Researcher: The target is a DUF6415 family natural product biosynthesis protein from Streptomyces: MARADGTNSTLPVDVTLISETVSTALESREGTPDRATCETWYRWLAGHLALLAPIAVEQAPRWRDPQRTLLVEATAASVTRALADGLPADRHAAYVYVQELARECRGLLGLVLDQPRDGQ

The starting binder is this nanobody: QWQLVESGGGLVQAGGSLRLSCTASGFTFSNYGMGWYRQTAGNEREWVAFIISAGIISYADSVKGRFTISRDNAKNTVYLQMNSLKPEDTAVYYCAAVDLEDPGRRHWGQGTPVTVSS

In silico complex, binder last:
């Protein structure tokens, strides 16, 4: 199983789980979810970001691309701030924050999955 | 029984320096992001600096270039080196530990007061 889709098993990330978390948080809704629901999504997304950020930072120099390095550093700083701030108390602010985290998570996942290789 | 104990606070003249320390016990320190926060009377607690690992650090804009956060996992300790201190830095400084596997879980120290005199 791991060898059949070995790309995912050589990266310590569960792409399906992360993508499902992002999709859940960004799903179109008529109303604002309650704060307890947003707290659950915050915990998942912040955990995914905490996993992805070190990977992206370690990879960045191997691209030898200063613009990519700046993007990765800015994203890692944003992730660090998200972990530092925690979830806003107000329900509507919490939902907006979770949606922003989901967009950050999707972007960071893309950076991690775009792997540098020898001869690139 | 986890515990966070801050030390290093005190009175210092503007332009001076202090080094805060926060020692953790009762949990696997390396699994946690560590941060420093501060609070003045009548205001909400504000984030100052946060560290996930040596290469993943962020600072509030008001302290960039003056404060440095670091951690020593072998000693279960996070540090805040505060240079070029200003009266506006006067606050109670709190250490926090954030579980990277469950970031809704936060642990707080009791706080250490810092007073910067003009």
């Amino acid at each position: 199983m791991a060898r059949a889709d070995g790309t995912n098993s050589t990266l310590p990330v569960d792409v399906t789980l992360i993508s499902e978390t992002v999709s859940t948080a960004l799903e179109s809704r008529e109303g604002t979810p309650d704060r307890a629901t947003c707290e659950t999504w915050y915990r998942w997304l912040a955990g995914h970001l905490a996993l992805l950020a070190p990977i992206a930072v370690e990879q960045a120099p191997r691209w030898r691309d200063p613009q990519r390095t700046l993007l990765v550093e800015a994203t890692a700083a944003s992730v660090t701030r998200a972990l530092a701030d925690g979830l806003p108390a107000d329900r509507h602010a919490a939902y907006v924050y979770v949606q922003e985290l989901a967009r950050e998570c999707r972007g960071l996942l893309g950076l991690v999955l775009d792997q540098p290789r020898d001869g690139q | 029984q986890w515990q966070l104990v801050e030390s290093g606070g005190g009175l210092v003249q503007a332009g001076g320096s202090l080094r805060l320390s926060c020692t953790a016990s009762g949990f696997t320190f390396s699994n946690y992001g560590m941060g420093w926060y501060r609070q003045t009377a009548g205001n909400e607690r504000e984030w100052v600096a946060f560290i996930i690992s040596a290469g993943i650090i962020s600072y509030a804009d008001s302290v960039k270039g003056r404060f440095t956060i670091s951690r020593d996992n072998a000693k279960n300790t996070v540090y805040l080196q505060m240079n070029s201190l200003k009266p506006e830095d006067t606050a109670v400084y709190y250490c926090a530990a954030v579980d990277l596997e469950d970031p809704g879980r936060r642990h707080w120290g009791q706080g250490t007061p810092v007073t910067v005199s003009s």

Where do they meet?

Modeller: On a mostly helical, alanine-rich surface. Numbering runs sequentially along each chain, with no antibody scheme. The binder's framework residues Y37 and W47 and its CDR2 residues F50, I52 and S58 cover target T80, R81, L83 and A84, while binder I56 lies against target A53, P54 and V57. CDR3 reaches target R43, A46, G47, A50, L83 and A84. All structures and binding effects described here are computed rather than measured.

Researcher: What does the first step, G33A with D102N, do to the binder?

Modeller: It becomes less likely to bind, by the model. Binder G33 in CDR1 has no lasting contact, while D102 forms a salt bridge with target R43. Losing that charge may be the cost, but the variant has no reliable pose and the edits come together.

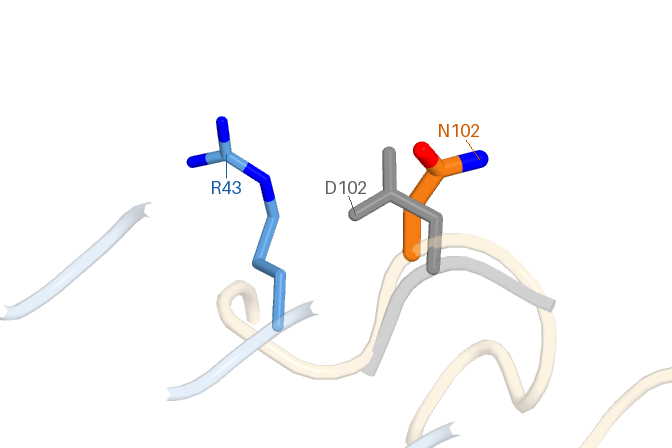
D102N beside target R43, with the old side chain gray, the new one orange and the target blue. Dashes in these pictures mark polar contacts in a single prediction; a bond that most other predictions lack is treated as absent in the text.

Researcher: And S58Y?

Modeller: The model makes binding far less likely. Binder S58 rests against target T80, and with tyrosine the complex is uncertain. The ring may be too bulky here.

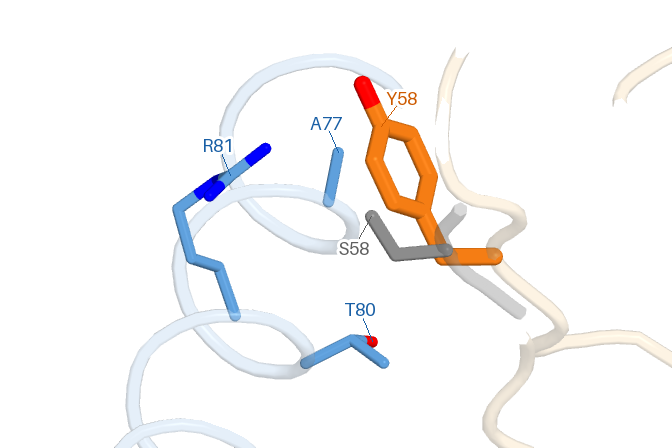
S58Y with target A77, T80 and R81.

Researcher: What about reversing a CDR3 charge with E101R?

Modeller: Predicted binding is about as likely as before. Neither side chain keeps contact with the target, which may explain the indifference. The starting design stays.

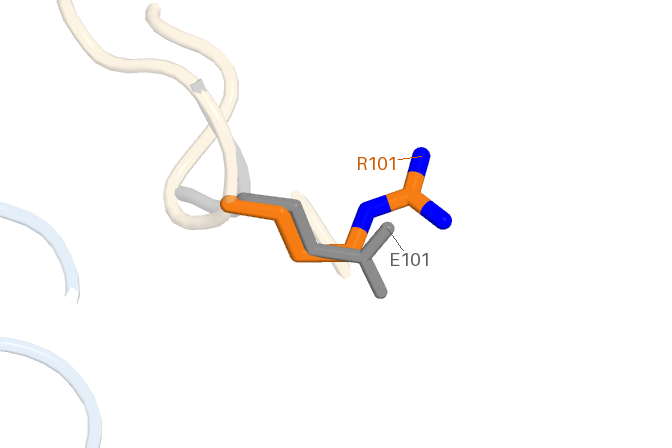
E101R, with no target residue close enough to draw.

Researcher: How do F50Y and R106K fare together?

Modeller: The pair is predicted far less likely to bind. Binder F50 lies against target T80, L83 and A84, and binder R106 hydrogen-bonds to the backbone of the latter two. The variant cannot be placed reliably, and this step cannot divide the blame.

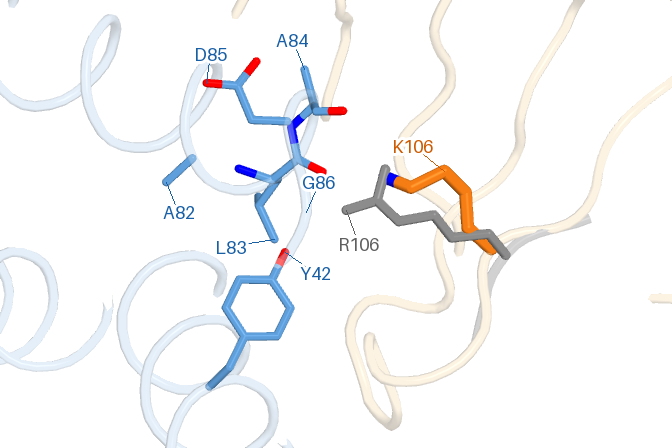
R106K laid onto the earlier pose, near target Y42, L83 and A84.

Researcher: And F50Y alone?

Modeller: It too is far less likely to bind, by the model, with no dependable pose. Tyrosine adds just a hydroxyl, so the largely nonpolar patch around target L83 and A84 probably lacks room or a partner for it.

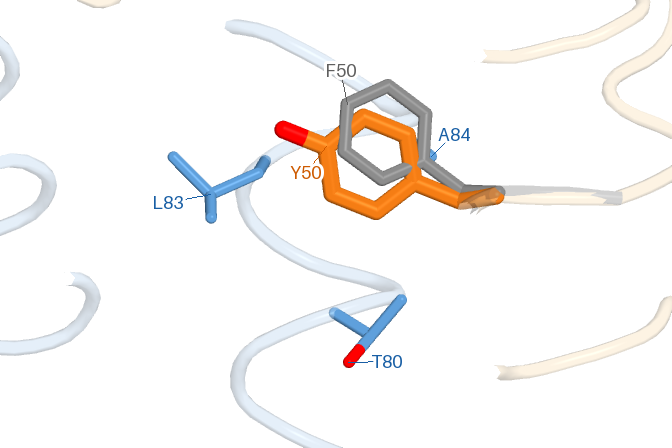
F50Y laid onto the earlier pose, with target T80, L83 and A84.

Researcher: What does S53N do in CDR2?

Modeller: It makes predicted binding far more likely, giving the best design so far. The serine has no lasting contact, whereas asparagine grazes target P54, and binder L100 gains packing against target L83. The loops may settle better, though such small changes do not fully explain the gain.

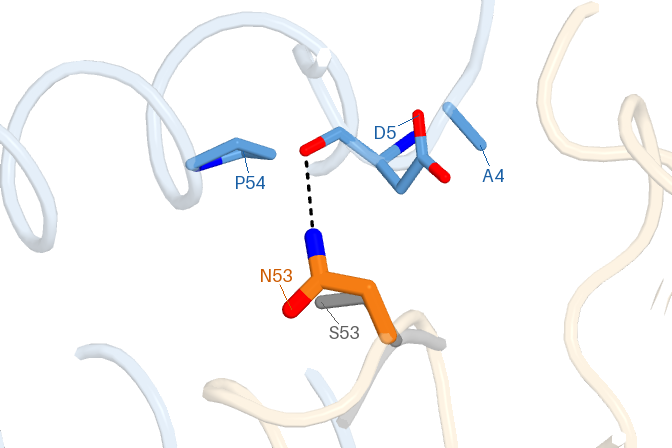
S53N with target A4, D5 and P54.

Researcher: With S53N carried forward, what about R106G?

Modeller: Binding becomes far less likely, by the model. Binder R106 here hydrogen-bonds to target Y42 and to the backbone of L83 and A84, near a helix end where carbonyls often have room for donors. Glycine has no side chain to offer them, and the pose becomes uncertain.

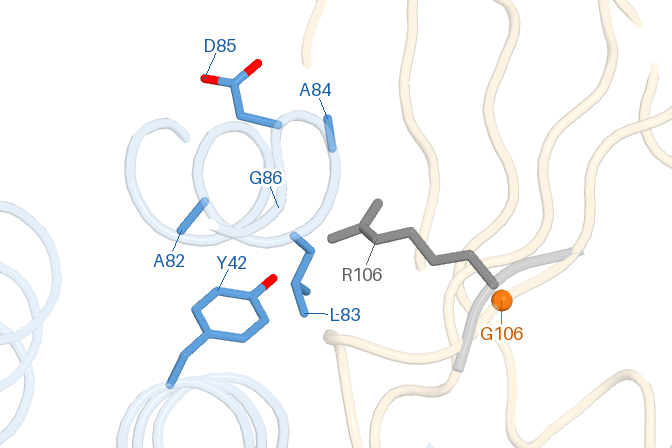
R106G laid onto the earlier pose, near target Y42, L83 and A84.

Researcher: And D102S?

Modeller: That variant is predicted far less likely to bind and has no clear placement. Neutral serine cannot replace aspartate's salt bridge to target R43. As with the pair containing D102N, this suggests the negative charge matters.

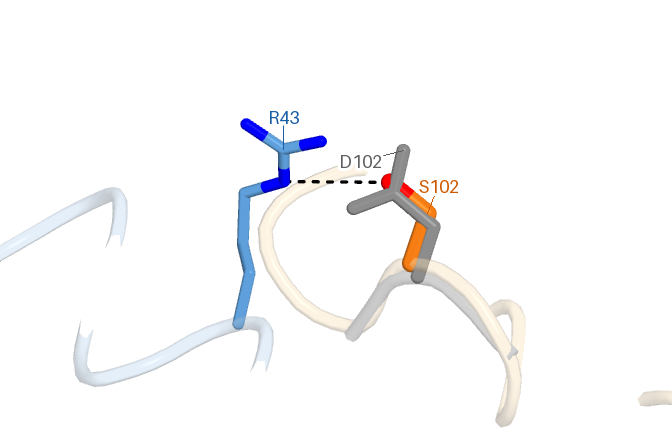
D102S beside target R43.

Researcher: What happens with P103W?

Modeller: The modelled chance of binding drops steeply. Binder P103 nestles among target Y42, R43, A46, G47 and L83, while tryptophan yields no trustworthy pose. Proline probably both fits this shallow surface and holds CDR3 in shape.

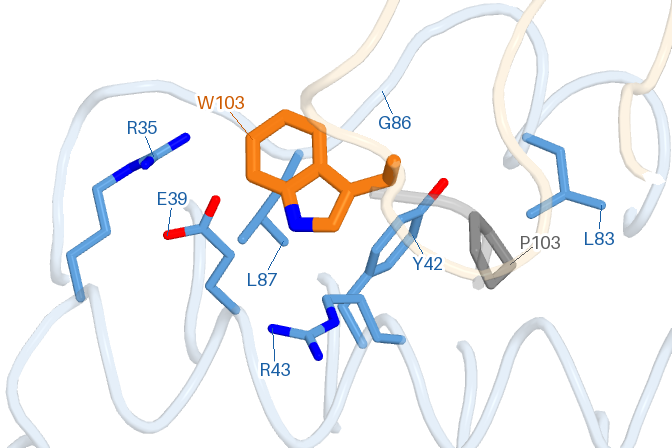
P103W with target residues including E39, Y42, R43 and L83.

Researcher: How about R106K by itself?

Modeller: It is far less likely to bind, by the model, and its pose is unresolved. Lysine keeps the charge, so the bonds to target Y42, L83 and A84 seem to need arginine's reach and its flat array of donors.

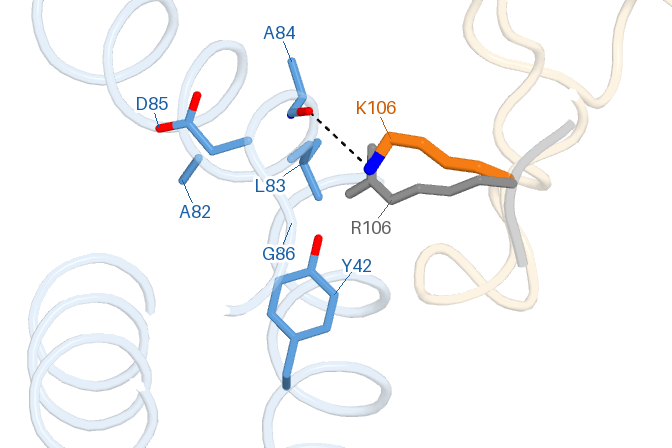
R106K with target Y42 and A82 through G86.

Researcher: And S58V?

Modeller: The model finds it more likely to bind, and it becomes the best design so far. Serine touches and hydrogen-bonds to target T80, whereas valine packs across A77, T80 and R81. Binder W47 gains a hydrogen bond to target D85, while binder Y37 loses packing against target A84. Broader nonpolar contact plausibly outweighs serine's bond.

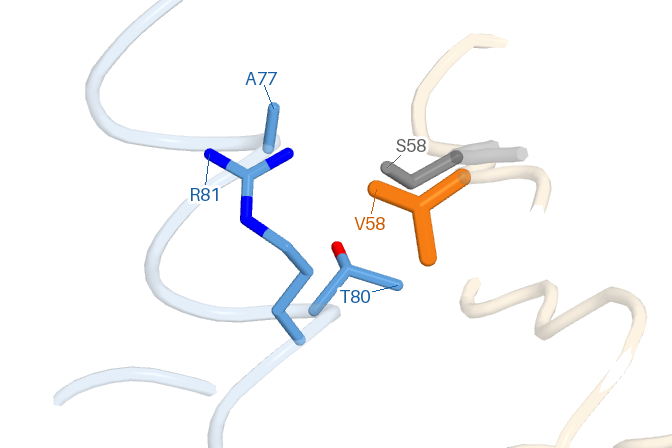
S58V with target A77, T80 and R81.

Researcher: On that background, what do E101R and R105I do?

Modeller: Together they make predicted binding more likely, and both join the best design so far. Binder position 101 still has no lasting contact, and 105 only brushes target R43 before and after. Binder I56 loses contact with target A53. These contacts do not explain the gain. Removing a positive charge near target R43 could help, but R105I is not tested alone.

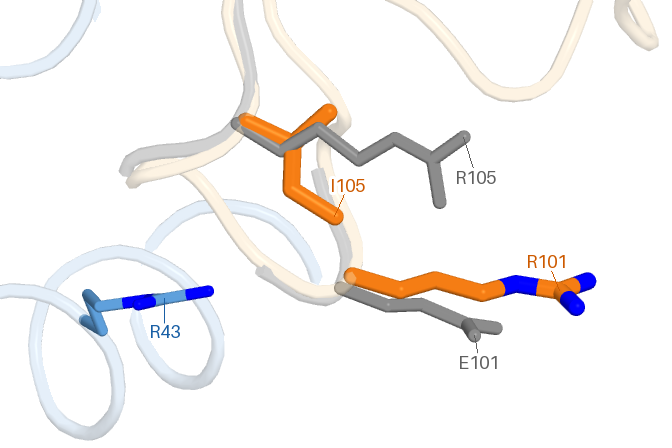
R105I and E101R with target R43.

Researcher: What about I57H?

Modeller: The predicted likelihood of binding hardly moves, so I57 stays. The isoleucine has no persistent contact and histidine only skims target T80, apparently too lightly to matter.

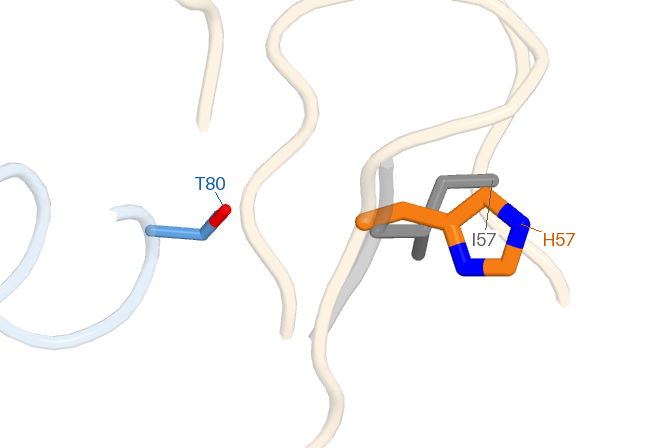
I57H beside target T80.

Researcher: And N53R with L100S?

Modeller: That design is far less likely to bind, by the model. Binder R53 packs against target P54, which asparagine only grazes. However, leucine's packing on target A50 gives way to serine's faint contacts with A46, G47 and A50, and binder I56 loses target A76. Lost nonpolar contact is a plausible cause, though neither edit is isolated.

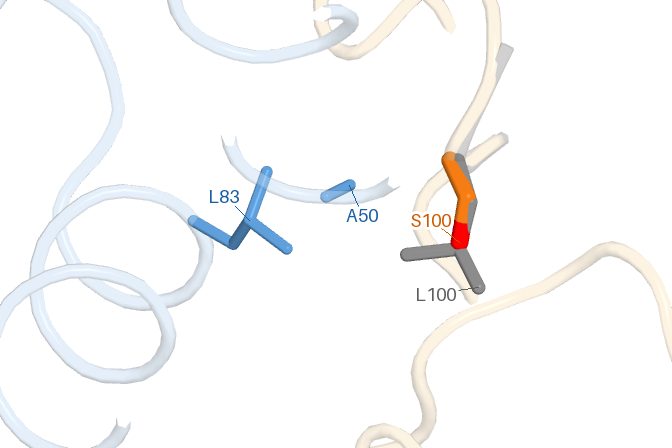
L100S with target A50 and L83.

Researcher: What comes of F50V with R106F?

Modeller: Binding is predicted to be far less likely, and the binder sits differently. Its position 50 leaves target T80, L83 and A84 for P54, while 106 trades hydrogen bonds to target Y42 and L83 for packing on A50. Either edit could displace it.

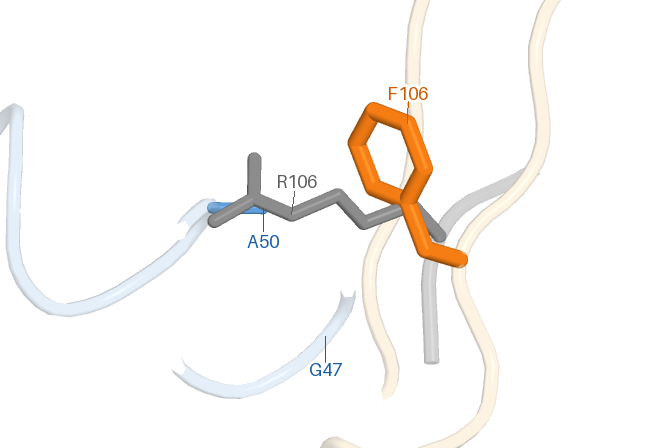
R106F near target G47 and A50, with the old binder laid onto the new pose.

Researcher: And Y32F in CDR1?

Modeller: By the model, it is about equally likely to bind, and Y32 stays. Neither ring steadily touches the target, so the hydroxyl seems unimportant to this interface.

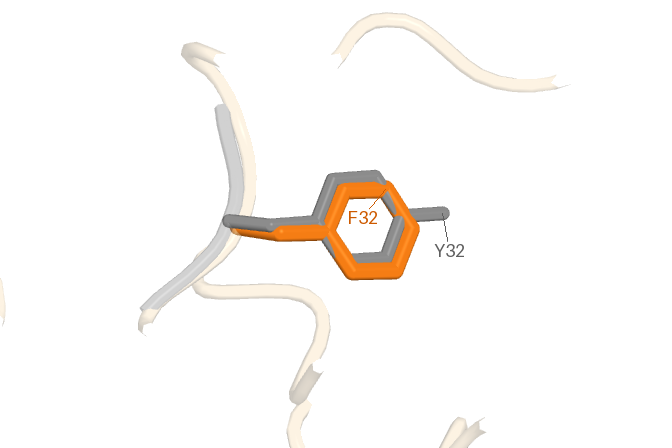
Y32F, with no target residue near enough to show.

Researcher: How does V58Y fare?

Modeller: It is far less likely to bind in the prediction. Tyrosine still contacts target A77, T80 and R81, and binder Y37 and I56 regain packing on target A84 and A53, respectively. But binder W47 loses its bond to target D85. As with S58Y, bulk may disturb the fit.

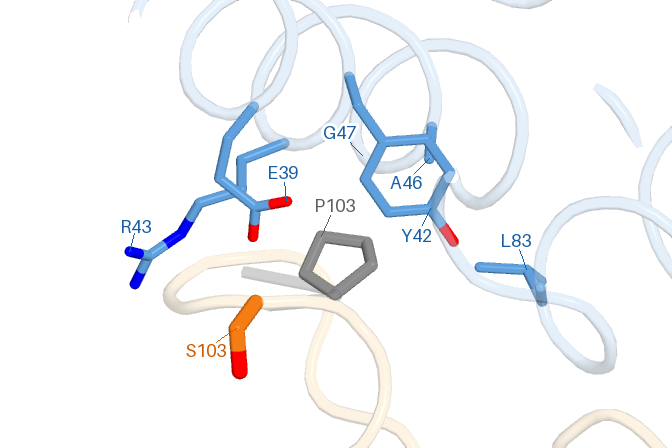
P103S laid onto the earlier pose, near target Y42, R43, A46, G47 and L83.

Researcher: That residue belongs to the step preceding V58Y, which pairs I56P with P103S. How does that pair fare?

Modeller: The model makes it far less likely to bind, and like V58Y it is not carried forward. Binder I56 covers target P54, V57 and A76, and binder P103 fills the patch around target A46 and G47. The variant has no reliable pose. Adding one proline and removing another could reshape both loops, but their separate effects are unknown. V58Y, which follows, at least keeps its position's contacts.

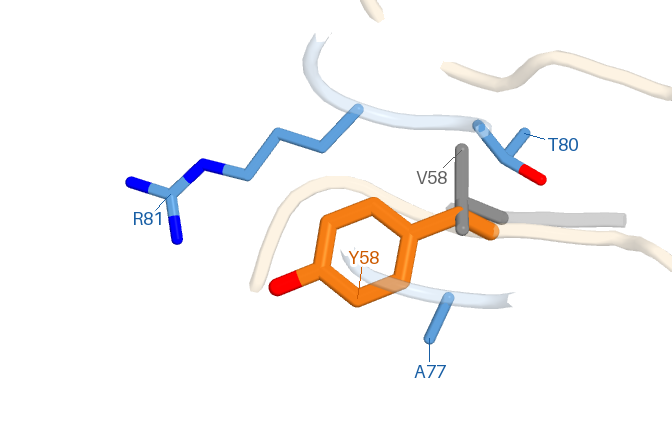
V58Y with target A77, T80 and R81.

Researcher: And I56P with R106F?

Modeller: Predicted binding is far less likely, with no settled pose. Phenylalanine cannot make arginine's hydrogen bonds to target Y42 and the L83 backbone, and proline may spoil the packing on target P54, V57 and A76. Either or both could be responsible.

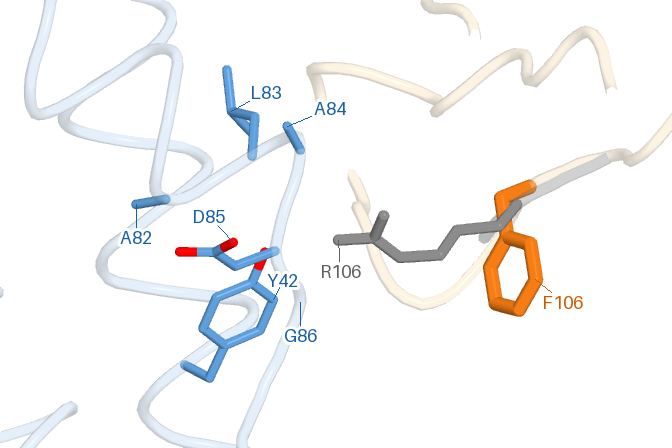
R106F laid onto the earlier pose, near target Y42, L83 and A84.

Researcher: Which design is best overall?

Modeller: The one carrying S53N, S58V, E101R and R105I. It has a confidently predicted interface and is far more likely to bind than the start, by the model: QWQLVESGGGLVQAGGSLRLSCTASGFTFSNYGMGWYRQTAGNEREWVAFIINAGIIVYADSVKGRFTISRDNAKNTVYLQMNSLKPEDTAVYYCAAVDLRDPGIRHWGQGTPVTVSS

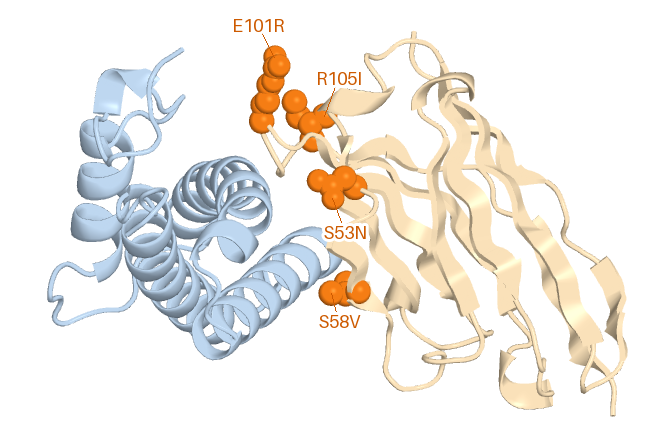
The final complex, with the target pale blue, the binder pale orange and side chains that differ from the start as orange spheres.

Researcher: What does this target want from a binder?

Modeller: The predictions favor close nonpolar packing held by a few polar anchors. Binder F50 and I52 cover target T80 and L83, with binder Y37 bonding to the target's A84 backbone and binder W47 to target D85. The binder's I56, L100 and compact P103 extend the packing, and a small branched valine suits position 58.

They also favor an acidic side chain at binder 102 facing target R43, arginine at 106 bonding to target Y42 and the L83 backbone, and asparagine at 53. Binder positions 32, 57 and 101 tolerate the edits tried, and R101 with I105 is favored as a pair. The predictions argue against tyrosine at 50 or 58, tryptophan at 103, losing the charge at 102, and replacing R106, even with lysine.